# Shaping a minibinder for an Ancylostoma receptor L-domain

A tyrosine on a loop stands out at this site, beside a strand rich in small and aliphatic side chains and a loop dense with charge. The target is a receptor L-domain domain-containing protein from Ancylostoma, possibly just one domain of it, and the binder is a 77-residue miniprotein. Every structure and outcome here comes from computation, with nothing measured.

Target sequence: MVRVQFCSVACGDRRTSSGYCHIIEGALVLNRDVDARNQDLLNLEELYGPLIMTNSEMETLPKMPRLWRIELTESSQYPVIDIRNNSNLKSIAELTHVENIVVGPGNRGVEIRDNPKLCIEAEYMYTKFVMQYAKHIRKCGAPTREVSNGYEGTNNSSYS

Starting binder: MRIVIHESLSPDVRRAIVARLRALLRELGIRVGRVDLRIEERPDRYLVAARVRSRRGDPFIIFFSVTLEDVRRAARQ

Folding the sequences together gives this model.
């Protein structure tokens, strides 16, 4: 019962063989109090649109264990991933397995910035995602020194 | 804005859900034509999935929740 209702809204009129939503066409917005057991998010494999989490109170991202591809080819006012101004966000571990990110011409790439409590756990430091998109984010346990941050940074300047 | 709710809900629960949705839409700066909501009740909260159609472009799929305490706070307002 629960699964069918959520899948229907997330996919619109799309039908799936399992009753779960595996593909979302549109912008995915994650906000506070998202249930970690959300069946659409647990089964989501591909997102055709931006992933947005801004001004959220969440400490972590919801579970999205099957999400491997995010594609933004249509013109968008949002970056493909927009994780910004989340005062309590401590981890982006749930994004580290998203290995296929496609950004069409003229669209902005991955933007993770202004998340004051965010750090990268040691086990994820050398994942493809972190190496490509999150090198500017400090390692967990490192001293906080006003070092570089998420200012459009693609620099590997954290640590000092 | 037109909001479609597929579930039968008490007025207090409905108000709390709509209030949080309006706040989220305001934060996102979205001009909304239609919103379809699906609500799942859990022991301590309501899980909400919202399909938000803007006037143009692809929809926004928004996941949030409203706790029973949120409902009580909204009822006191």
């Amino acid at each position: 019962m629960v699964r069918v209702q959520f899948c229907s809204v997330a996919c619109g009129d799309r039908r799936t063989s399992s009753g779960y939503c595996h593909i979302i066409e549109g912008a995915l917005v994650l906000n506070r109090d998202v249930d970690a057991r959300n069946q659409d998010l647990l089964n989501l494999e591909e997102l055709y649109g931006p992933l947005i989490m801004t001004n959220s109170e969440m400490e972590t991202l919801p579970k999205m264990p099957r999400l491997w591809r995010i594609e933004l080819t249509e013109s968008s006012q949002y970056p493909v991933i927009d994780i910004r101004n989340n005062s309590n966000l401590k981890s982006i571990a749930e994004l580290t397995h998203v290995e296929n990110i496609v950004v069409g011409p003229g669209n902005r790439g991955v933007e993770i910035r202004d998340n004051p409590k965010l750090c990268i756990e040691a086990e994820y430091m050398y994942t493809k995602f972190v190496m490509q998109y999150a090198k500017h984010i400090r390692k967990c346990g490192a001293p906080t020194r006003e070092v570089s941050n998420g200012y459009e940074g693609t620099n590997n300047s954290s640590y000092s | 804005m037109r909001i479609v709710i597929h579930e039968s809900l008490s007025p207090d629960v409905r108000r709390a859900i709509v209030a949080r949705l309006r706040a989220l839409l305001r934060e996102l700066g979205i001009r909304v034509g239609r919103v379809d909501l699906r609500i799942e009740e859990r022991p301590d909260r309501y899980l909400v999935a919202a399909r938000v159609r803007s006037r143009r472009g692809d929809p926004f799929i928004i996941f949030f929740s409203v706790t029973l305490e949120d409902v009580r706070r909204a009822a006191r307002q």

Each variant carries mutations in the binder and is compared with the parent, the best design so far. The parent stays unless a variant replaces it.

## Variant 1

Q: What happens with tyrosine in place of Arg38 and lysine in place of Arg51?

A: A large loss is predicted. These strand arginines hydrogen-bond to target Gln5 and the Val9 backbone, respectively. The variant cannot be placed reliably, so its contacts are unknown.

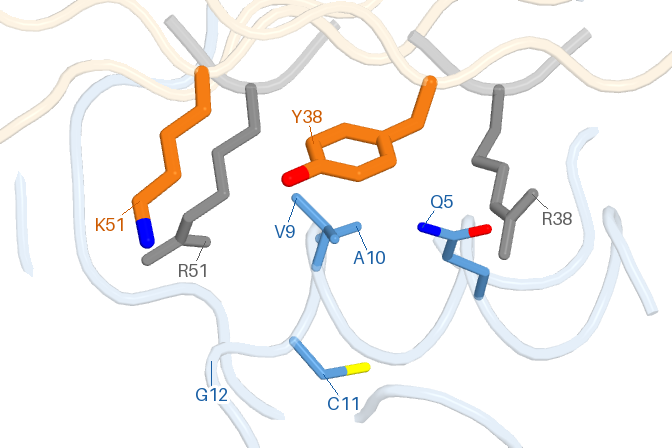
Tyr38 and Lys51 near target Gln5 and Val9, with old side chains gray, new ones orange and target residues blue. Here and below, any dashes link polar atoms that lie close in one sampled model; some don't hold up in repeat predictions, and the text doesn't count them.

## Variant 2

Q: What about lysine in place of Arg45 and tyrosine in place of Phe64?

A: The pair is predicted to be beneficial and becomes the parent. Arg45 pairs with target Asp35 but sits near target Arg37; Lys45 pairs with target Asp33 instead, plausibly easing repulsion. Tyr64 rests against target Asn31, which phenylalanine only grazes. Either could be responsible.

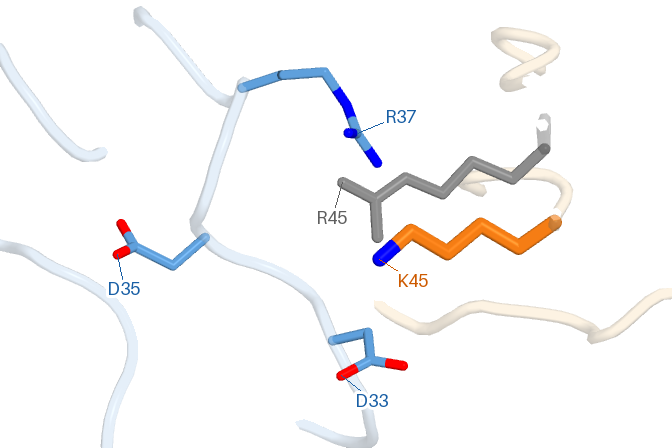
Lysine in place of Arg45, with target Asp33, Asp35 and Arg37.

## Variant 3

Q: How do methionine in place of Ala50 and glutamate in place of Pro59 fare?

A: They are predicted to weaken binding sharply. Met50 merely brushes target Val9. Glu59 keeps the backbone bond to target Ala27 but loses proline's packing on target Gly26, a spot that may prefer nonpolar contact.

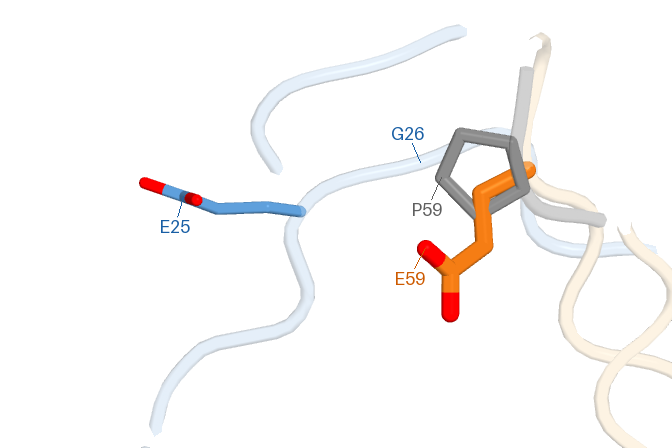
Glutamate in place of Pro59, beside target Glu25 and Gly26.

## Variant 4

Q: And tryptophan in place of Ala50, with valine in place of Ile61?

A: This is expected to be a much weaker binder, with no dependable pose. Ile61, on the strand that pairs with the target, packs against target Ala10 and Leu28. Valine may underfill that space, or tryptophan may crowd position 50.

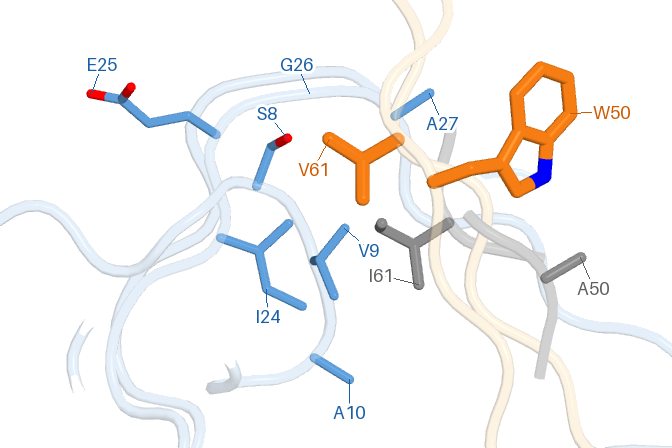
Val61 and Trp50 near target Val9, Ala10 and Ile24.

## Variant 5

Q: What follows from arginine in place of Ala49 and glutamate in place of Ser65?

A: The pair is predicted to be strongly deleterious, and its pose is uncertain. Ala49 touches target Phe6, and Ser65 hydrogen-bonds to the target's Arg32 backbone. Long, charged replacements may not fit there.

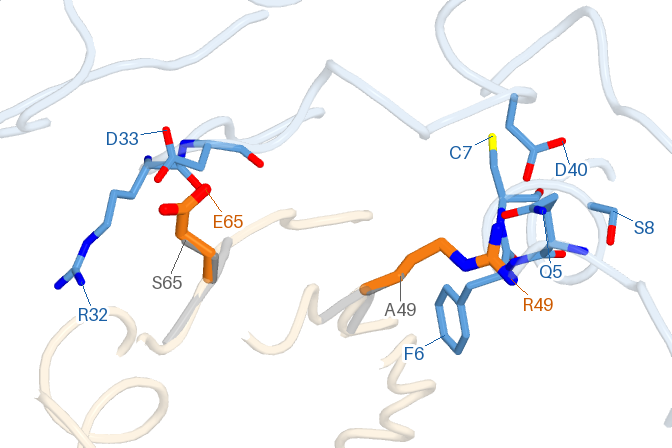
Glu65 and Arg49 overlaid on the parent's pose, near target Phe6, Arg32 and Asp33.

## Variant 6

Q: What do serine in place of Glu27 and alanine in place of Phe60 do?

A: They bring a large predicted loss and no trustworthy pose. Glu27, on the first helix, meets target Asn55, while Phe60 covers target Ala27 and Tyr78. Shorter side chains probably cannot reach as far.

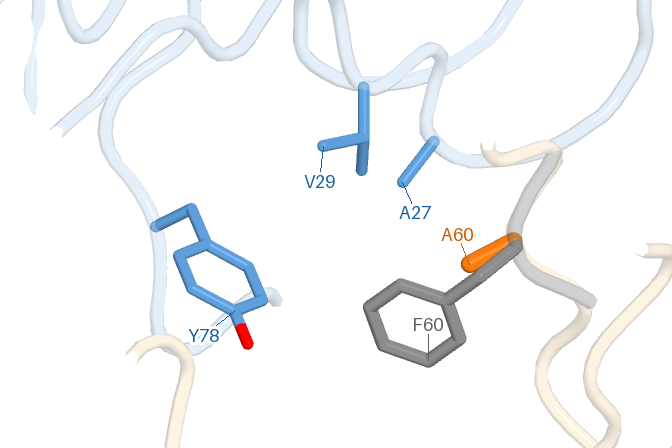
Alanine in place of Phe60, near target Ala27, Val29 and Tyr78.

## Variant 7

Q: What comes of valine in place of Leu28 and isoleucine in place of Arg51?

A: Binding is predicted to weaken greatly, and the placement is unresolved. Helical Leu28 lies against target Val29, Ile52 and Tyr78, a patch valine may be too short to span. Isoleucine also cannot reproduce Arg51's side-chain hydrogen bond.

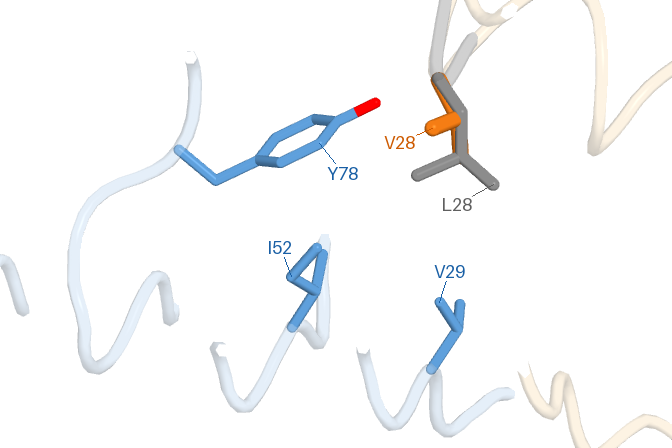
Valine in place of Leu28, overlaid on the parent's pose near target Val29, Ile52 and Tyr78.

## Variant 8

Q: How about isoleucine in place of Leu24 and phenylalanine in place of Pro59?

A: A gain is predicted, making this the new parent. Ile24 touches target Asn31 as leucine does. Phe59 keeps proline's contacts and reaches target Ser8, while binder Ile61 now meets target Ile24. The ring's broader surface may help, though its effect is not isolated.

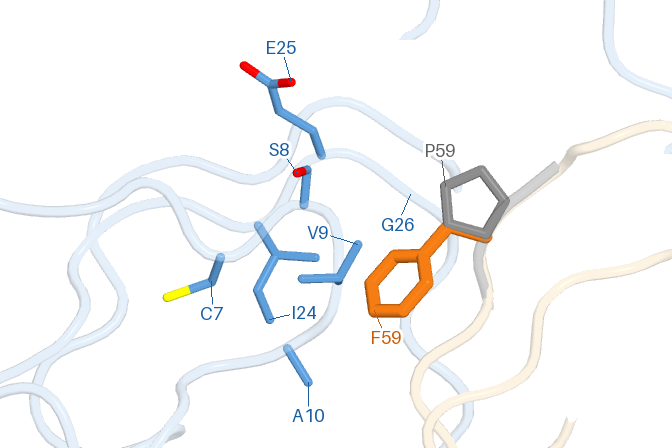
Phenylalanine in place of Pro59, near target Ser8, Ile24 and Gly26.

## Variant 9

Q: What happens with glutamine in place of Ile30 and methionine in place of Thr67?

A: The variant is expected to be a far weaker binder. Both original residues barely reach the target. Gln30, in a loop, gains a hydrogen bond to target Tyr78, and Met67 makes no lasting contact. The binder shifts, and Phe63 loses its backbone bond to target Asn31.

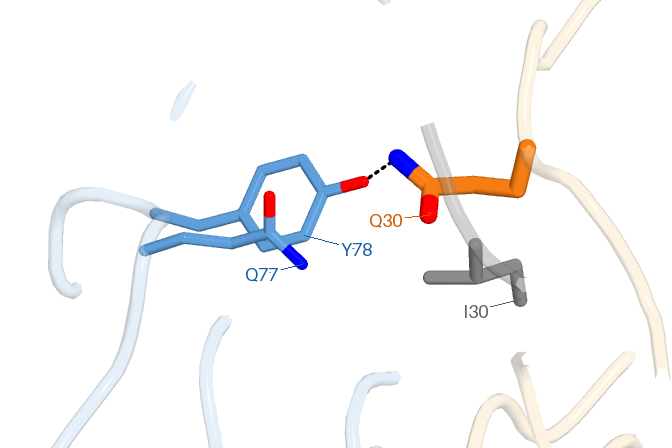
Glutamine in place of Ile30, beside target Gln77 and Tyr78.

## Variant 10

Q: What about glutamate in place of Lys45 and tyrosine in place of Phe63?

A: These are predicted to be highly deleterious. The salt bridge at position 45 switches from target Asp33 to Arg37, and the binder moves. Tyr63 loses phenylalanine's backbone bonds and its contact with target Leu30, Val34 and Leu41. A hydroxyl may suit this largely nonpolar pocket poorly.

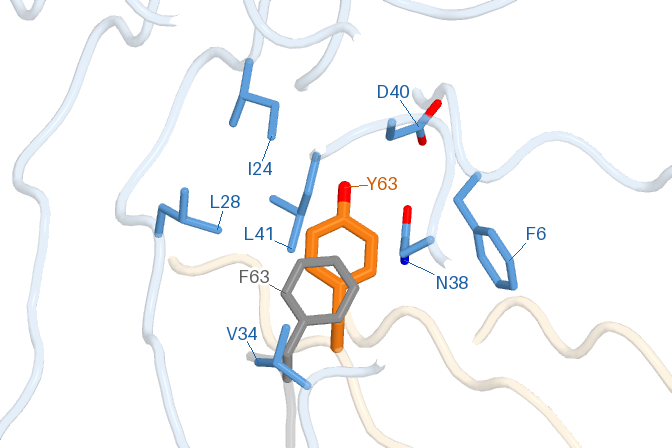
Tyrosine in place of Phe63, among target Leu28, Val34, Asn38 and Leu41.

## Variant 11

Q: How do isoleucine in place of Leu28 and glycine in place of Tyr64 fare?

A: The predicted loss is large. Ile28 keeps target Val29 but stops packing against Ile52 and Tyr78. Gly64 gives up the ring that lies on target Asn31 and may loosen the binder's strand.

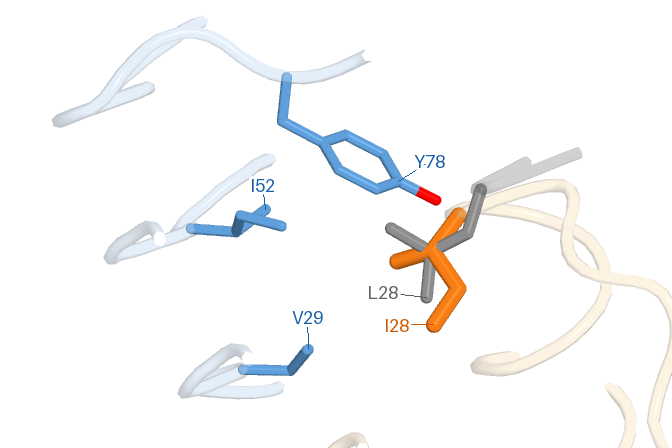
Isoleucine in place of Leu28, near target Val29, Ile52 and Tyr78.

## Variant 12

Q: And isoleucine in place of Leu47, with tyrosine in place of Arg53?

A: They are predicted to weaken binding considerably. Ile47 lacks leucine's close fit against target Asp35, Tyr53 only skims target Ser8, and binder Leu28 leaves target Ile52. These modest changes hardly explain the drop.

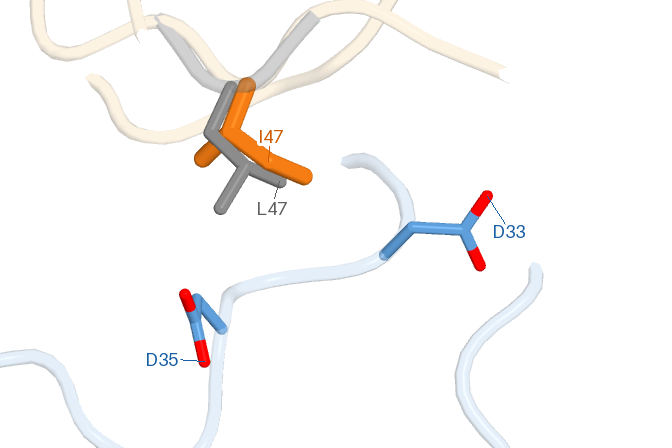
Isoleucine in place of Leu47, beside target Asp33 and Asp35.

## Variant 13

Q: What follows from glutamine in place of Arg20 and leucine in place of Ile61?

A: This pair is predicted to strengthen binding and is carried forward. On the first helix, Gln20 keeps the hydrogen bond to target Asn31 and adds another to target Arg32, where arginine faces a like charge. Leu61 preserves isoleucine's contacts. Relief of repulsion is a plausible but unproven cause.

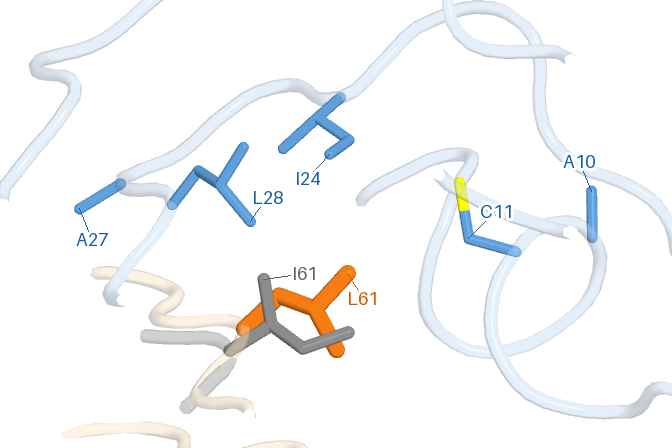
Leucine in place of Ile61, near target Ile24, Ala27 and Leu28.

## Variant 14

Q: What do lysine in place of Arg51 and histidine in place of Phe63 do?

A: They are predicted to be deleterious. Lys51 touches target Ala10, whereas arginine now makes only glancing contact. His63 keeps the backbone bonds but loses target Leu28, Asn38 and Leu41, suggesting that a smaller, polar ring fills the pocket less well.

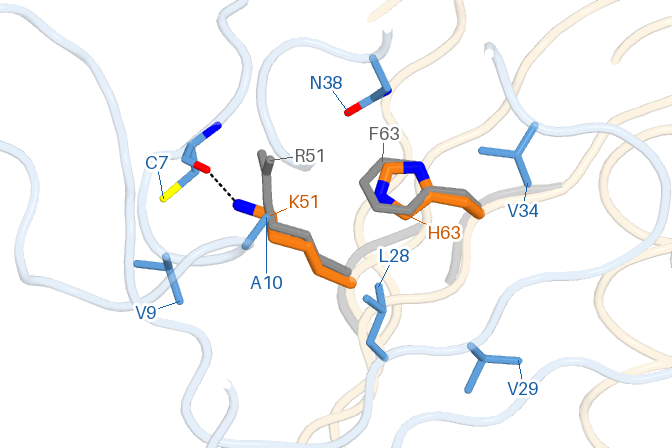
His63 and Lys51 near target Ala10, Leu28, Val34 and Asn38.

## Variant 15

Q: What comes of leucine in place of Phe59 and alanine in place of Ile62?

A: A much weaker binder is expected. Leu59 retains the backbone bond but no longer covers target Ser8 and Gly26. Ala62 still touches target Val29, presumably with less surface than isoleucine.

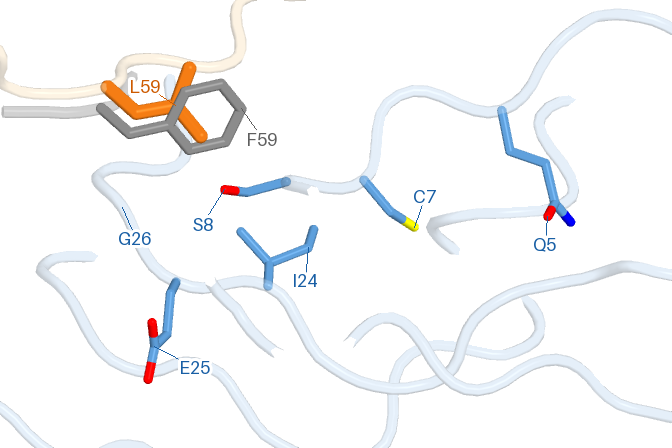
Leucine in place of Phe59, near target Ser8 and Gly26.

## Variant 16

Q: How about leucine in place of Arg51 and tryptophan in place of Leu61?

A: A steep loss is predicted. Leu51 gains target Val9 and Trp61 keeps leucine's partners, but binder Phe59 leaves target Gly26 and binder Leu28 leaves target Ile52. The bulky ring may push neighbouring contacts apart.

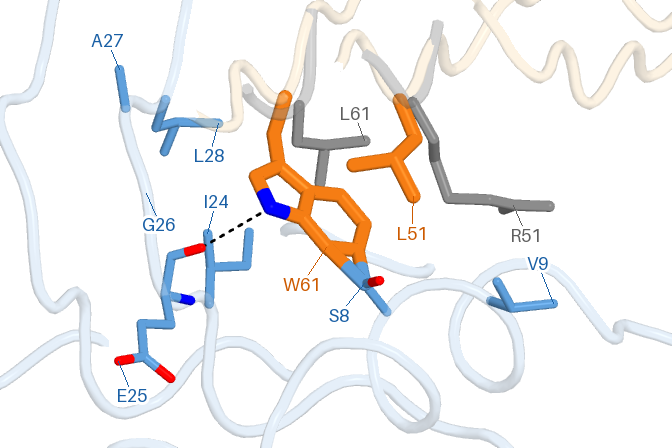
Trp61 and Leu51 near target Val9, Ile24 and Leu28.

## Variant 17

Q: What happens with lysine in place of Ile62 and proline in place of Thr67?

A: The pair is predicted to be severely deleterious, leaving no credible pose. Lysine puts a charge where isoleucine meets target Val29. Thr67 scarcely touches the target, but proline could distort its strand.

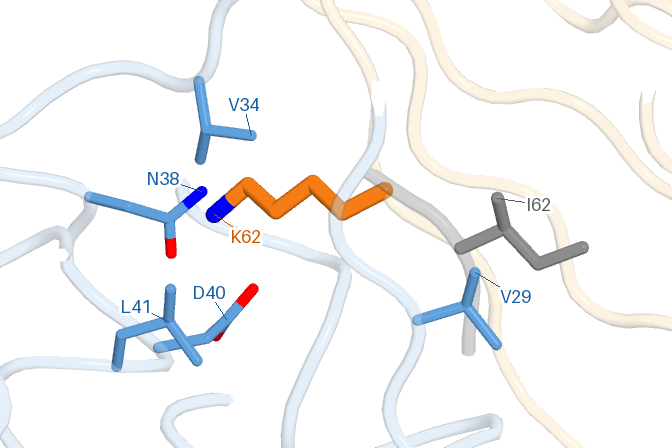
Lysine in place of Ile62, overlaid on the parent's pose near target Val29 and Val34.

## Variant 18

Q: What about methionine in place of Lys45 and phenylalanine in place of Asp70?

A: Binding is predicted to weaken markedly. The uncharged replacements forfeit salt bridges to target Asp33 and Arg32, respectively, and make no steady contact. Binder Gln20 also loses its hold on this polar loop.

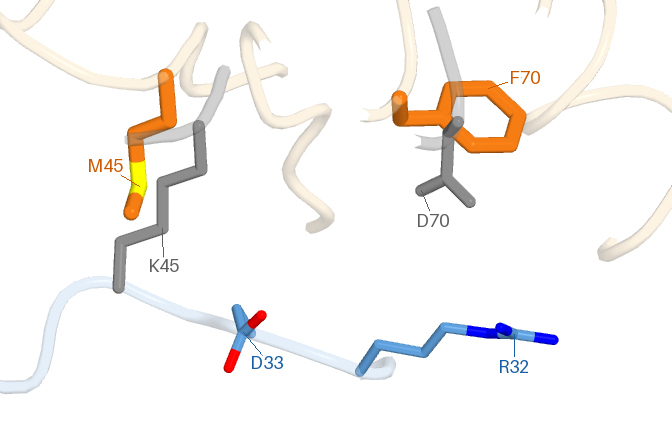
Met45 and Phe70 near target Arg32 and Asp33.

## Variant 19

Q: How do phenylalanine in place of Leu28 and aspartate in place of Arg51 fare?

A: They are predicted to be neutral, so the parent stays. Phe28 spans target Val29, Ile52 and Tyr78 as leucine does. Asp51 makes no steady contact, but arginine has little to lose in this parent.

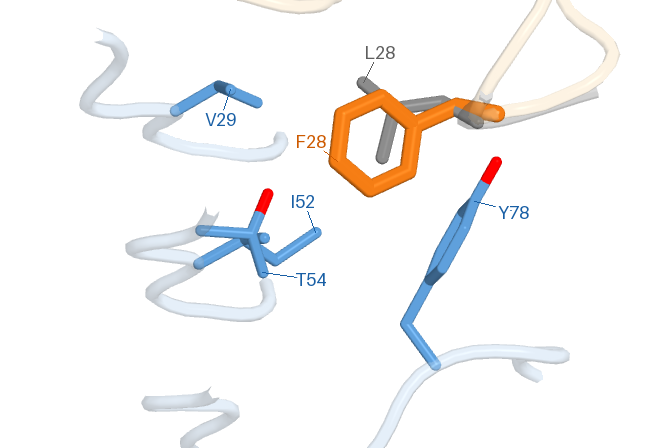
Phenylalanine in place of Leu28, near target Val29, Ile52 and Tyr78.

## What the target wants

Variant 13 is the best design, expected to be a much stronger binder than the start, with a confidently modelled interface. It carries Gln20, Ile24, Lys45, Phe59, Leu61 and Tyr64.

Final binder: MRIVIHESLSPDVRRAIVAQLRAILRELGIRVGRVDLRIEERPDKYLVAARVRSRRGDFFLIFYSVTLEDVRRAARQ

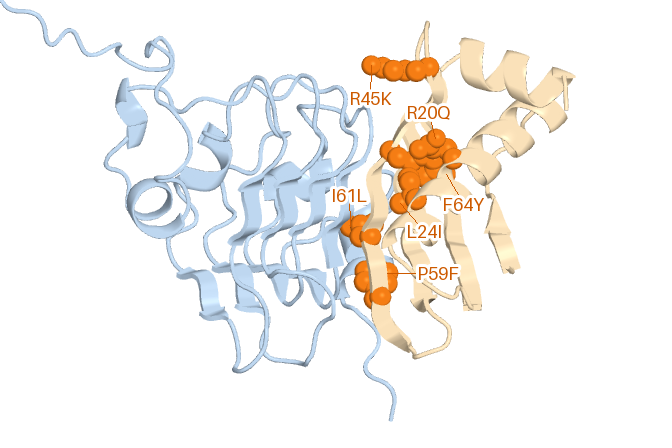
The final complex, with the target pale blue, the binder pale orange and mutated side chains as orange spheres.

Because mutations come in pairs, preferences at single positions are inferences. The predictions favor a binder strand whose backbone at positions 59, 61 and 63 pairs with target Ala27, Val29 and Asn31. Along it, they favor phenylalanine at 59, 60 and 63, medium aliphatic side chains at 61 and 62, and tyrosine at 64. Binder position 28 suits leucine or phenylalanine, which reach target Ile52 and Tyr78.

At the target's charged loop, the predictions favor neutral Gln20 and acidic Asp70 facing target Arg32, and basic Lys45 facing target Asp33. They disfavor removing those salt bridges, polar rings at 63, valine or isoleucine at 28, bulk at 50, and shrinking or charging the hydrophobic side chains of the pairing strand.